Q: The target is a bacterial thioredoxin family protein with this sequence: MKKKLFLFALSLVASSAFAAVQNGEEAPDFTLMDTDGEEVSLSDFDGQYVVLEWLNHGCPFVKAHYNSGNMQSLQEEYTDQDVVWLSIVSSAPGKQGHDTAEGHQKTAKEKGSNATAILMDESGEVGQMYGAKTTPHMFIIDPEGVLIYQGGIDDSPRGDPAEANNYVSAALDASMAGEKVEQASTRPYGCSVKY
The starting design is an 87-residue minibinder: DDFNYYSFSKDDFEDVPYEIVDTIEEDGKEFVTIKIPKKVFEKFVKEMLGDPDATIEDFFKRLKNYFLEQKVEGDYVYLAVLKEEFQ

In silico complex, binder last:
Amino acid sequence: MKKKLFLFALSLVASSAFAAVQNGEEAPDFTLMDTDGEEVSLSDFDGQYVVLEWLNHGCPFVKAHYNSGNMQSLQEEYTDQDVVWLSIVSSAPGKQGHDTAEGHQKTAKEKGSNATAILMDESGEVGQMYGAKTTPHMFIIDPEGVLIYQGGIDDSPRGDPAEANNYVSAALDASMAGEKVEQASTRPYGCSVKY
Amino acid sequence: DDFNYYSFSKDDFEDVPYEIVDTIEEDGKEFVTIKIPKKVFEKFVKEMLGDPDATIEDFFKRLKNYFLEQKVEGDYVYLAVLKEEFQ
């Protein structure tokens, strides 16, 4: 009995649409324009830790971290240790948090941001690729390009640094000491990203 | 005045069906009352706080200074927010 059928088992392997990044795997590369008109790619920073902060200054949860100085202190502490800090705006045109490059520069200066760069993701493609759901939503990539943390900035109910366990500092400090990140995934909280 | 400038705007409620049902003047500022189905607001609260066990009461306690008035009445939630943030 001879089946010549050429079985293309077209396995429709449903290429599962991966809606989010996976810890312990290579973080997806991207290229976005910064507020100085320069293209910035994640792969430009191979060999360094990278923090991605999803940002909307119109969001009360973001405002709490910037008005208290908590975010700026965190940014300064780790950029002083050669961490690259990228604040990403994925607000669509006409929505809260969207602005021109010049508008973002002025706001970053007024807020005293210590981020390495502010990146504009107006299409929302990078935010959706990472599964960014809230502002703030935090991701950490190690020097080998591996995603080691994703989630909220802290466990604070209102962004009070004195009452919070900061997940970003815990993950960076553990990884830089050659230790495992104990809480590598947490639930973020904040305003929805305005795709 | 303990009222917080960081009021929610209509963009924060974009995926939430709400109805403006009143305008209130208090201390020289105008507010609108938005009416939201309670079940819809329960889902919104859990998503905003990143906690599937979060309640409307948890939300009001965490954000009490962001609204002029907040209440649950029957199957609806009523929130008084600055009118200028809901233009």
What is the site like?

A: The target offers a hydrophobic helical patch, P60 and F61, beside K63 and among loops carrying Q96, P157, R158, R187, G190 and K194. Binder residues F8 and Y66 start against P60, and M48, L49 and L63 against F61, while D12 forms a salt bridge with K194. Every structure and effect on binding here comes from computation rather than measurement.

Q: The first trial pairs P17S with P52E in the binder. Does that sacrifice binding strength?

A: No, predicted strength improves. P52 rests against target R187, whereas E52 forms a salt bridge with it, and binder D12 gains a hydrogen bond to target Q96. Position 17 has no lasting contact either way. The charge pair is the likelier cause, though neither swap is tested alone. Both enter the current lead.

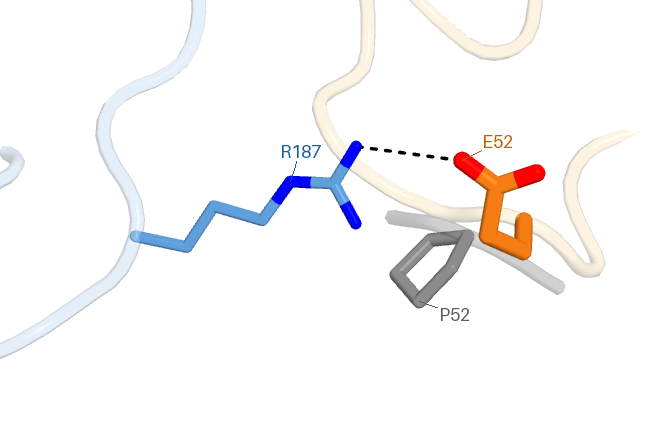
P52E beside target R187, with the old side chain gray, the new one orange and target residues blue. Throughout, dashed lines are the polar contacts of just the one model drawn; the description keeps to bonds found in a majority of the models.

Q: Would you expect D58Y to loosen this binder's hold on the target?

A: Yes, the modelled hold loosens. D58, in helix 3, forms a salt bridge with target R158. Tyrosine still lies against R158 and hydrogen-bonds to the backbone there and at P157, but that apparently cannot replace the charge. Binder D12 and M48 each lose a contact too. D58 stays.

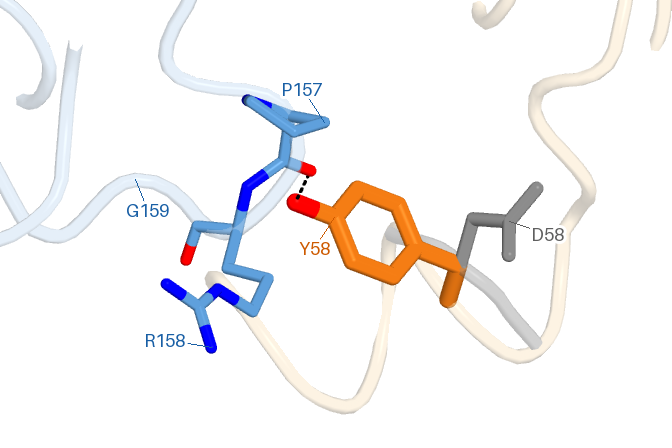
D58Y with target P157, R158 and G159.

Q: Do L49F and A54I together make this a better binder?

A: No, a far worse one by prediction. Beforehand, L49 in helix 2 touches target F61 and P157, and loop residue A54 grazes R158. The variant cannot be placed reliably on the target, so there are no new contacts to interpret. The pair is dropped.

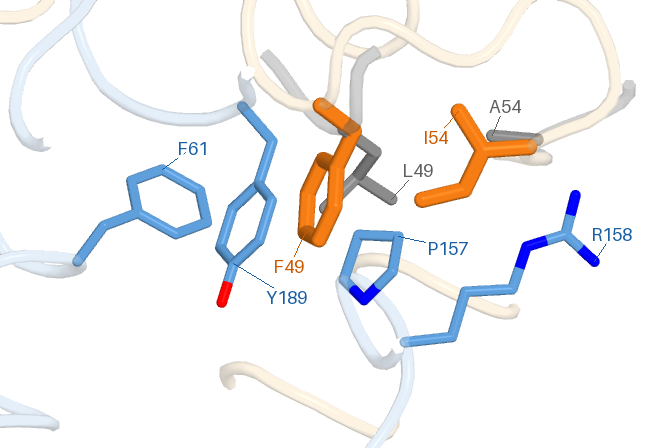
L49F and A54I with target F61, P157, R158 and Y189.

Q: Tighter or looser binding after L49F alone?

A: Tighter, as computed. The larger ring keeps leucine's contacts with target F61 and P157 and also reaches R158, plausibly covering that surface better. Binder S7 gains a hydrogen bond to target K63, although D12, M48 and R62 each give up a contact. L49F joins the current lead, and A54I looks responsible for the previous loss, at least alongside F49.

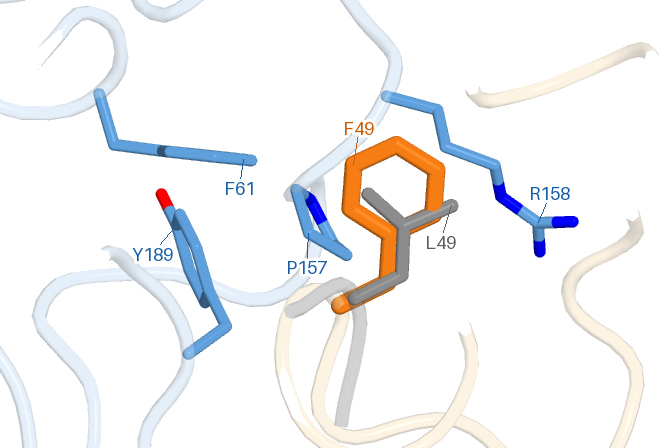
L49F with target F61, P157, R158 and Y189.

Q: Tell me whether L63F leaves the design binding better or worse than the current lead.

A: Worse, in the prediction. In the current lead, this helix 3 leucine sits against target P60; phenylalanine meets F61 instead. Binder S7 loses contacts with P60, K63 and Q96, while S9 and D11 pick up Q96. The extra bulk may shift how the binder sits, and L63 is kept.

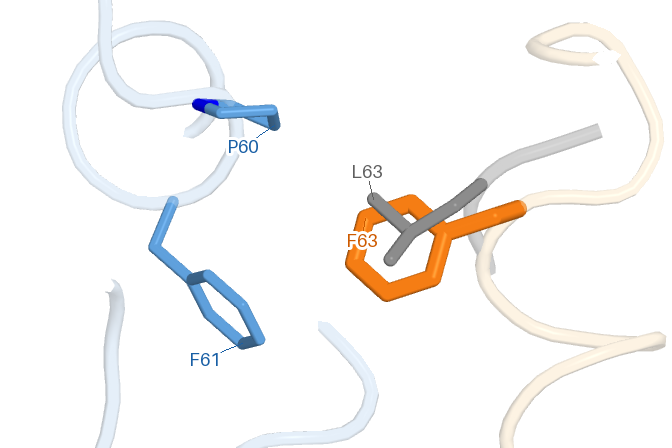
L63F with target P60 and F61.

Q: Does combining S7N with M48I sacrifice binding strength?

A: Yes, a great deal of predicted strength is lost. S7, in helix 1, touches target P60 and hydrogen-bonds to K63 and the G58 backbone, while its own backbone bonds to Q96. Asparagine keeps only that last bond. In helix 2, I48 retains methionine's packing against target F61 and its backbone bond to G190. The visible losses are at position 7, but either swap could be responsible, and neither is kept.

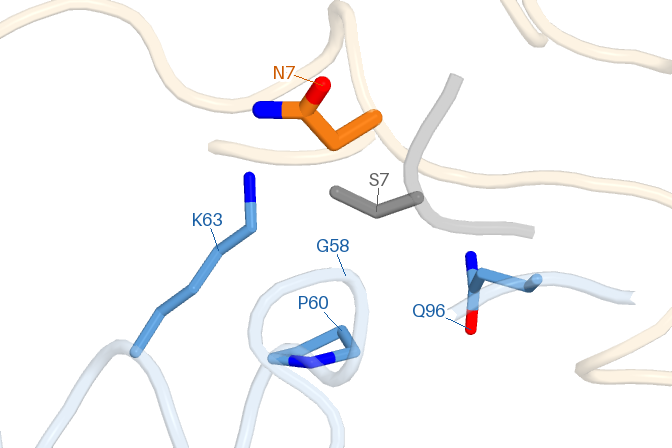
S7N with target G58, P60, K63 and Q96.

Q: Would you expect F49G to loosen the hold?

A: Yes, it is expected to loosen greatly. Glycine removes the ring that lies against target F61, P157 and R158, and no dependable bound arrangement emerges. With phenylalanine also beating leucine, this suggests the position needs a large hydrophobic side chain. F49 stays.

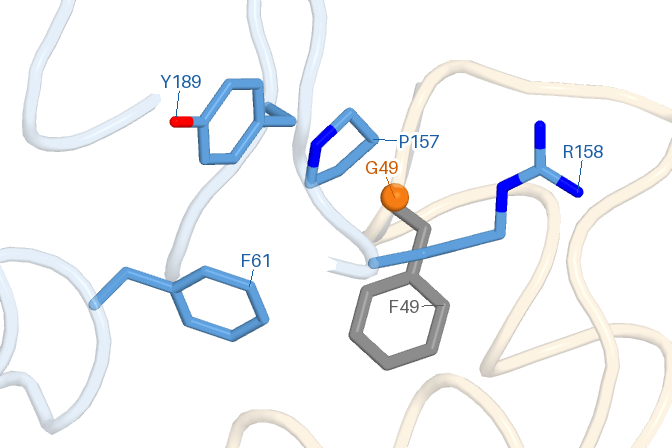
F49G with target F61, P157, R158 and Y189.

Q: Do F8Q and E52K make it a better binder?

A: No, it is predicted to be much worse. Both lie in loops. F8 covers target P60, which the polar glutamine only brushes. K52 loses the salt bridge and puts a positive charge near target R187. Binder S7 also loses contacts. Both swaps look chemically unfavorable, but their effects cannot be separated, and both are discarded.

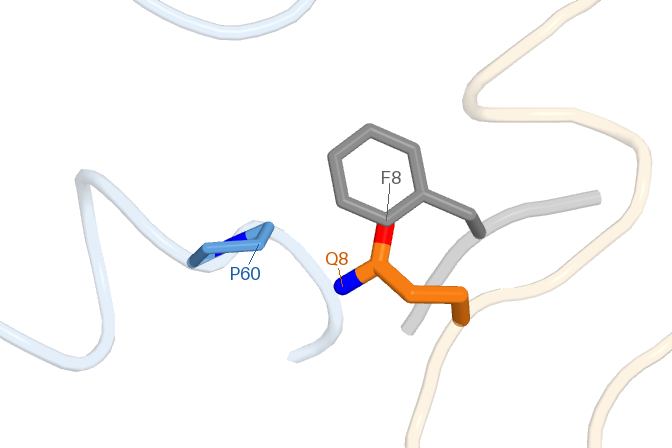
F8Q with target P60.

Q: Tighter or looser after D12Y?

A: Far looser, by prediction. Loop residue D12 pairs with target K194, and a bulky, neutral tyrosine cannot make that salt bridge. The variant's placement is too uncertain to tell whether lost charge or added size matters more. D12 remains.

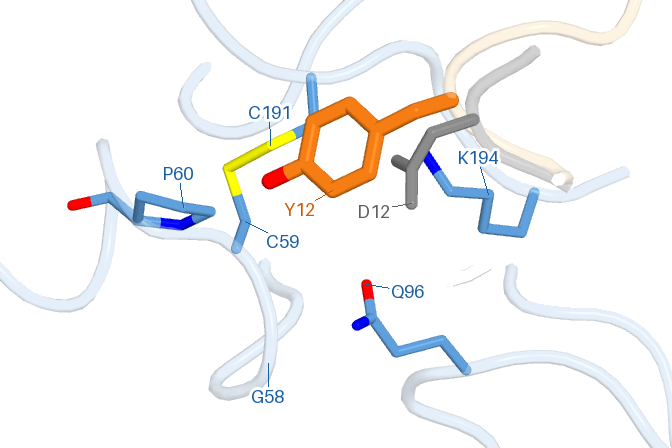
D12Y laid onto the earlier design's pose, with target residues including P60, Q96, C191 and K194.

Q: Tell me whether S7A leaves binding better or worse than in the current lead.

A: Worse, as modelled. Alanine preserves the contact with target P60 and the backbone bond to Q96, but has no hydroxyl for G58 and K63. Losing those hydrogen bonds with nothing in return may explain the drop. The swap is not kept.

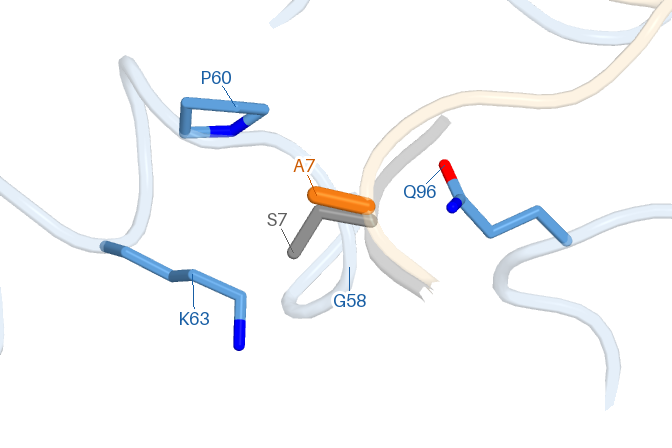
S7A with target G58, P60, K63 and Q96.

Q: Does E47R sacrifice binding strength?

A: Yes, computed strength falls sharply. E47, in helix 2, only skims target R187 and P188. Arginine adds a hydrogen bond to target S192, but binder S7 loses P60 and K63. A reasonable inference is that reversing the charge is costly beside such a positive surface. E47 stays.

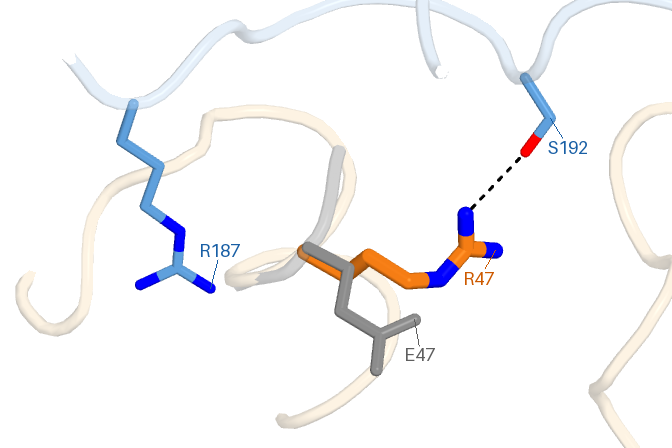
E47R with target R187 and S192.

Q: Would you expect S7H to loosen the hold?

A: Yes, the predicted hold loosens. Histidine keeps the backbone bond to target Q96 and leans against that residue, but gives up G58, P60 and K63. Its ring probably fits poorly where serine sits. The current lead is unchanged.

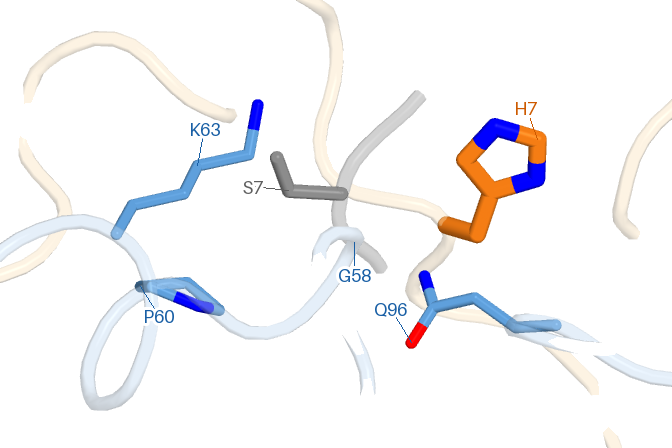
S7H with target G58, P60, K63 and Q96.

Q: Does S7G make this a better binder?

A: Yes, the prediction says it does. Of serine's contacts, glycine keeps only the backbone bond to target Q96, while binder Y66 gains packing against K63. The contacts do not explain this well: alanine loses less yet fares worse, and the Y66 contact also appears with S7N and M48I. Perhaps glycine allows a backbone shape or close approach that outweighs the lost bonds. S7G joins the current lead.

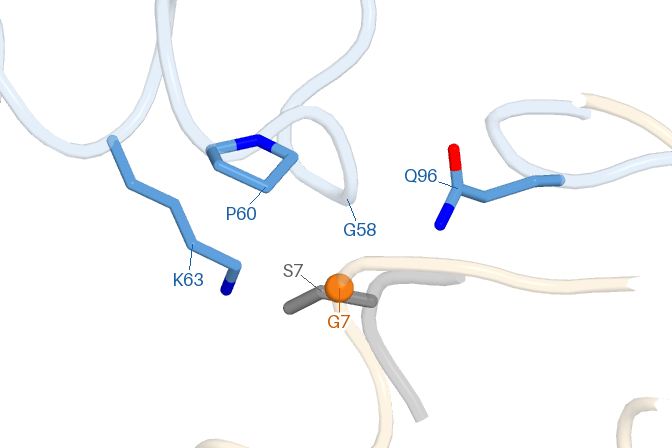
S7G with target G58, P60, K63 and Q96.

Q: Tighter or looser after V40S?

A: Much looser, as computed. Neither residue at this helix 2 position keeps contact with the target. Elsewhere, binder D11 gains a salt bridge with target K95, and R62 stops packing against R158. Replacing a hydrophobic valine with a small polar residue may disturb the binder's own fold. V40 is retained.

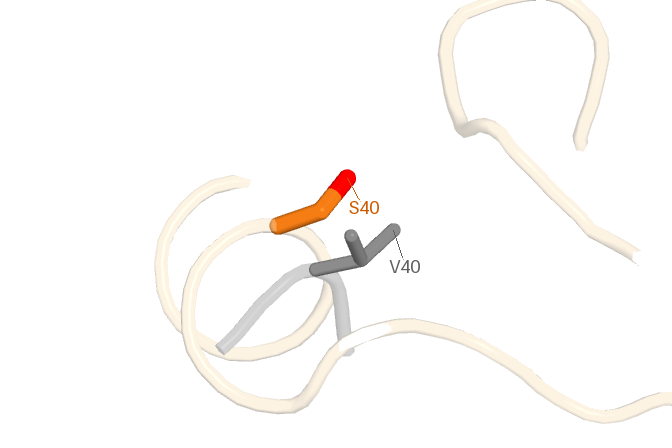
V40S, with no target residue near enough to draw.

Q: Tell me whether F67L leaves binding better or worse than in the current lead.

A: Far worse, in the prediction. This loop position has no stable target contact before or after. Binder Y6 loses its backbone bond to target Q96, while R62 and Y66 gain bonds to the target backbone at G159 and A64. That hardly accounts for so large a drop, so the ring may support the binder internally. F67 stays.

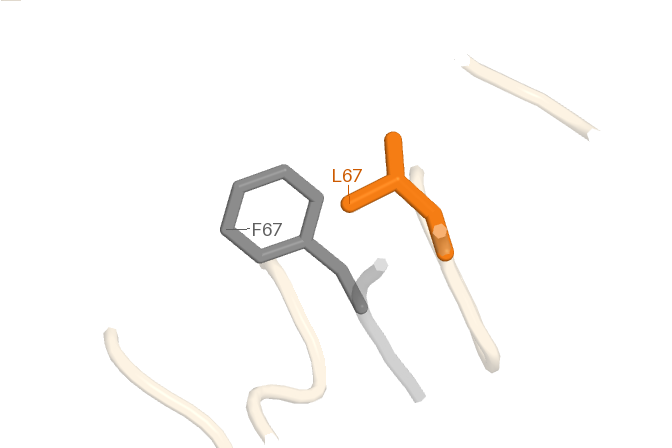
F67L, with no target residue near enough to draw.

Q: Which design is best overall?

A: The one carrying S7G, P17S, L49F and P52E, which is predicted to bind far better than the start and has a confidently modelled interface. Its sequence is: DDFNYYGFSKDDFEDVSYEIVDTIEEDGKEFVTIKIPKKVFEKFVKEMFGDEDATIEDFFKRLKNYFLEQKVEGDYVYLAVLKEEFQ

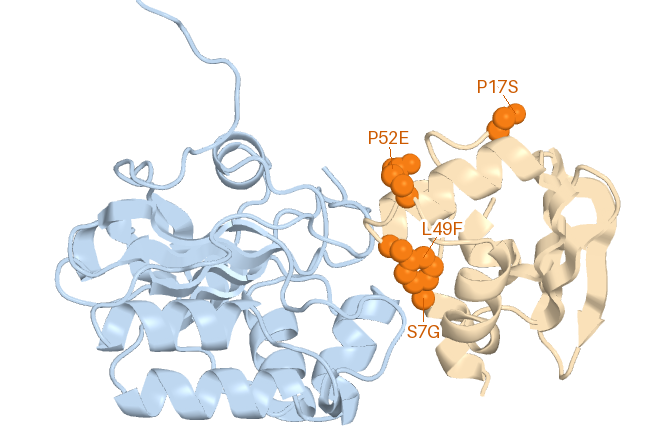
The whole final complex, with the target pale blue, the binder pale orange and side chains that differ from the start as orange spheres.

Q: What does this target want from a binder?

A: The predictions favor a hydrophobic center with acidic residues around it. Binder F8, L63 and Y66 cover target P60, while M48, F49 and L63 cover F61, and the M48 backbone bonds to G190. Size depends on position: phenylalanine suits 49, where it spans F61, P157 and R158, but leucine does better at 63.

Around that center, binder D12 pairs with target K194, D51 and D58 with R158, and E52 with R187. Binder R62 bonds to the P157 backbone, so a positive residue can have a place. Target Q96 is met by the binder backbone at Y6 and position 7, where glycine does best and serine beats alanine and histidine.

The predictions argue against replacing the acids at 12 and 58 with tyrosine, stripping the side chain from 49, or adding positive charge at 47. Less certainly, since they come from paired swaps, they disfavor lysine at 52, glutamine at 8 and isoleucine at 54. They also favor keeping V40 and F67, which seem to support the interface without steadily touching the target.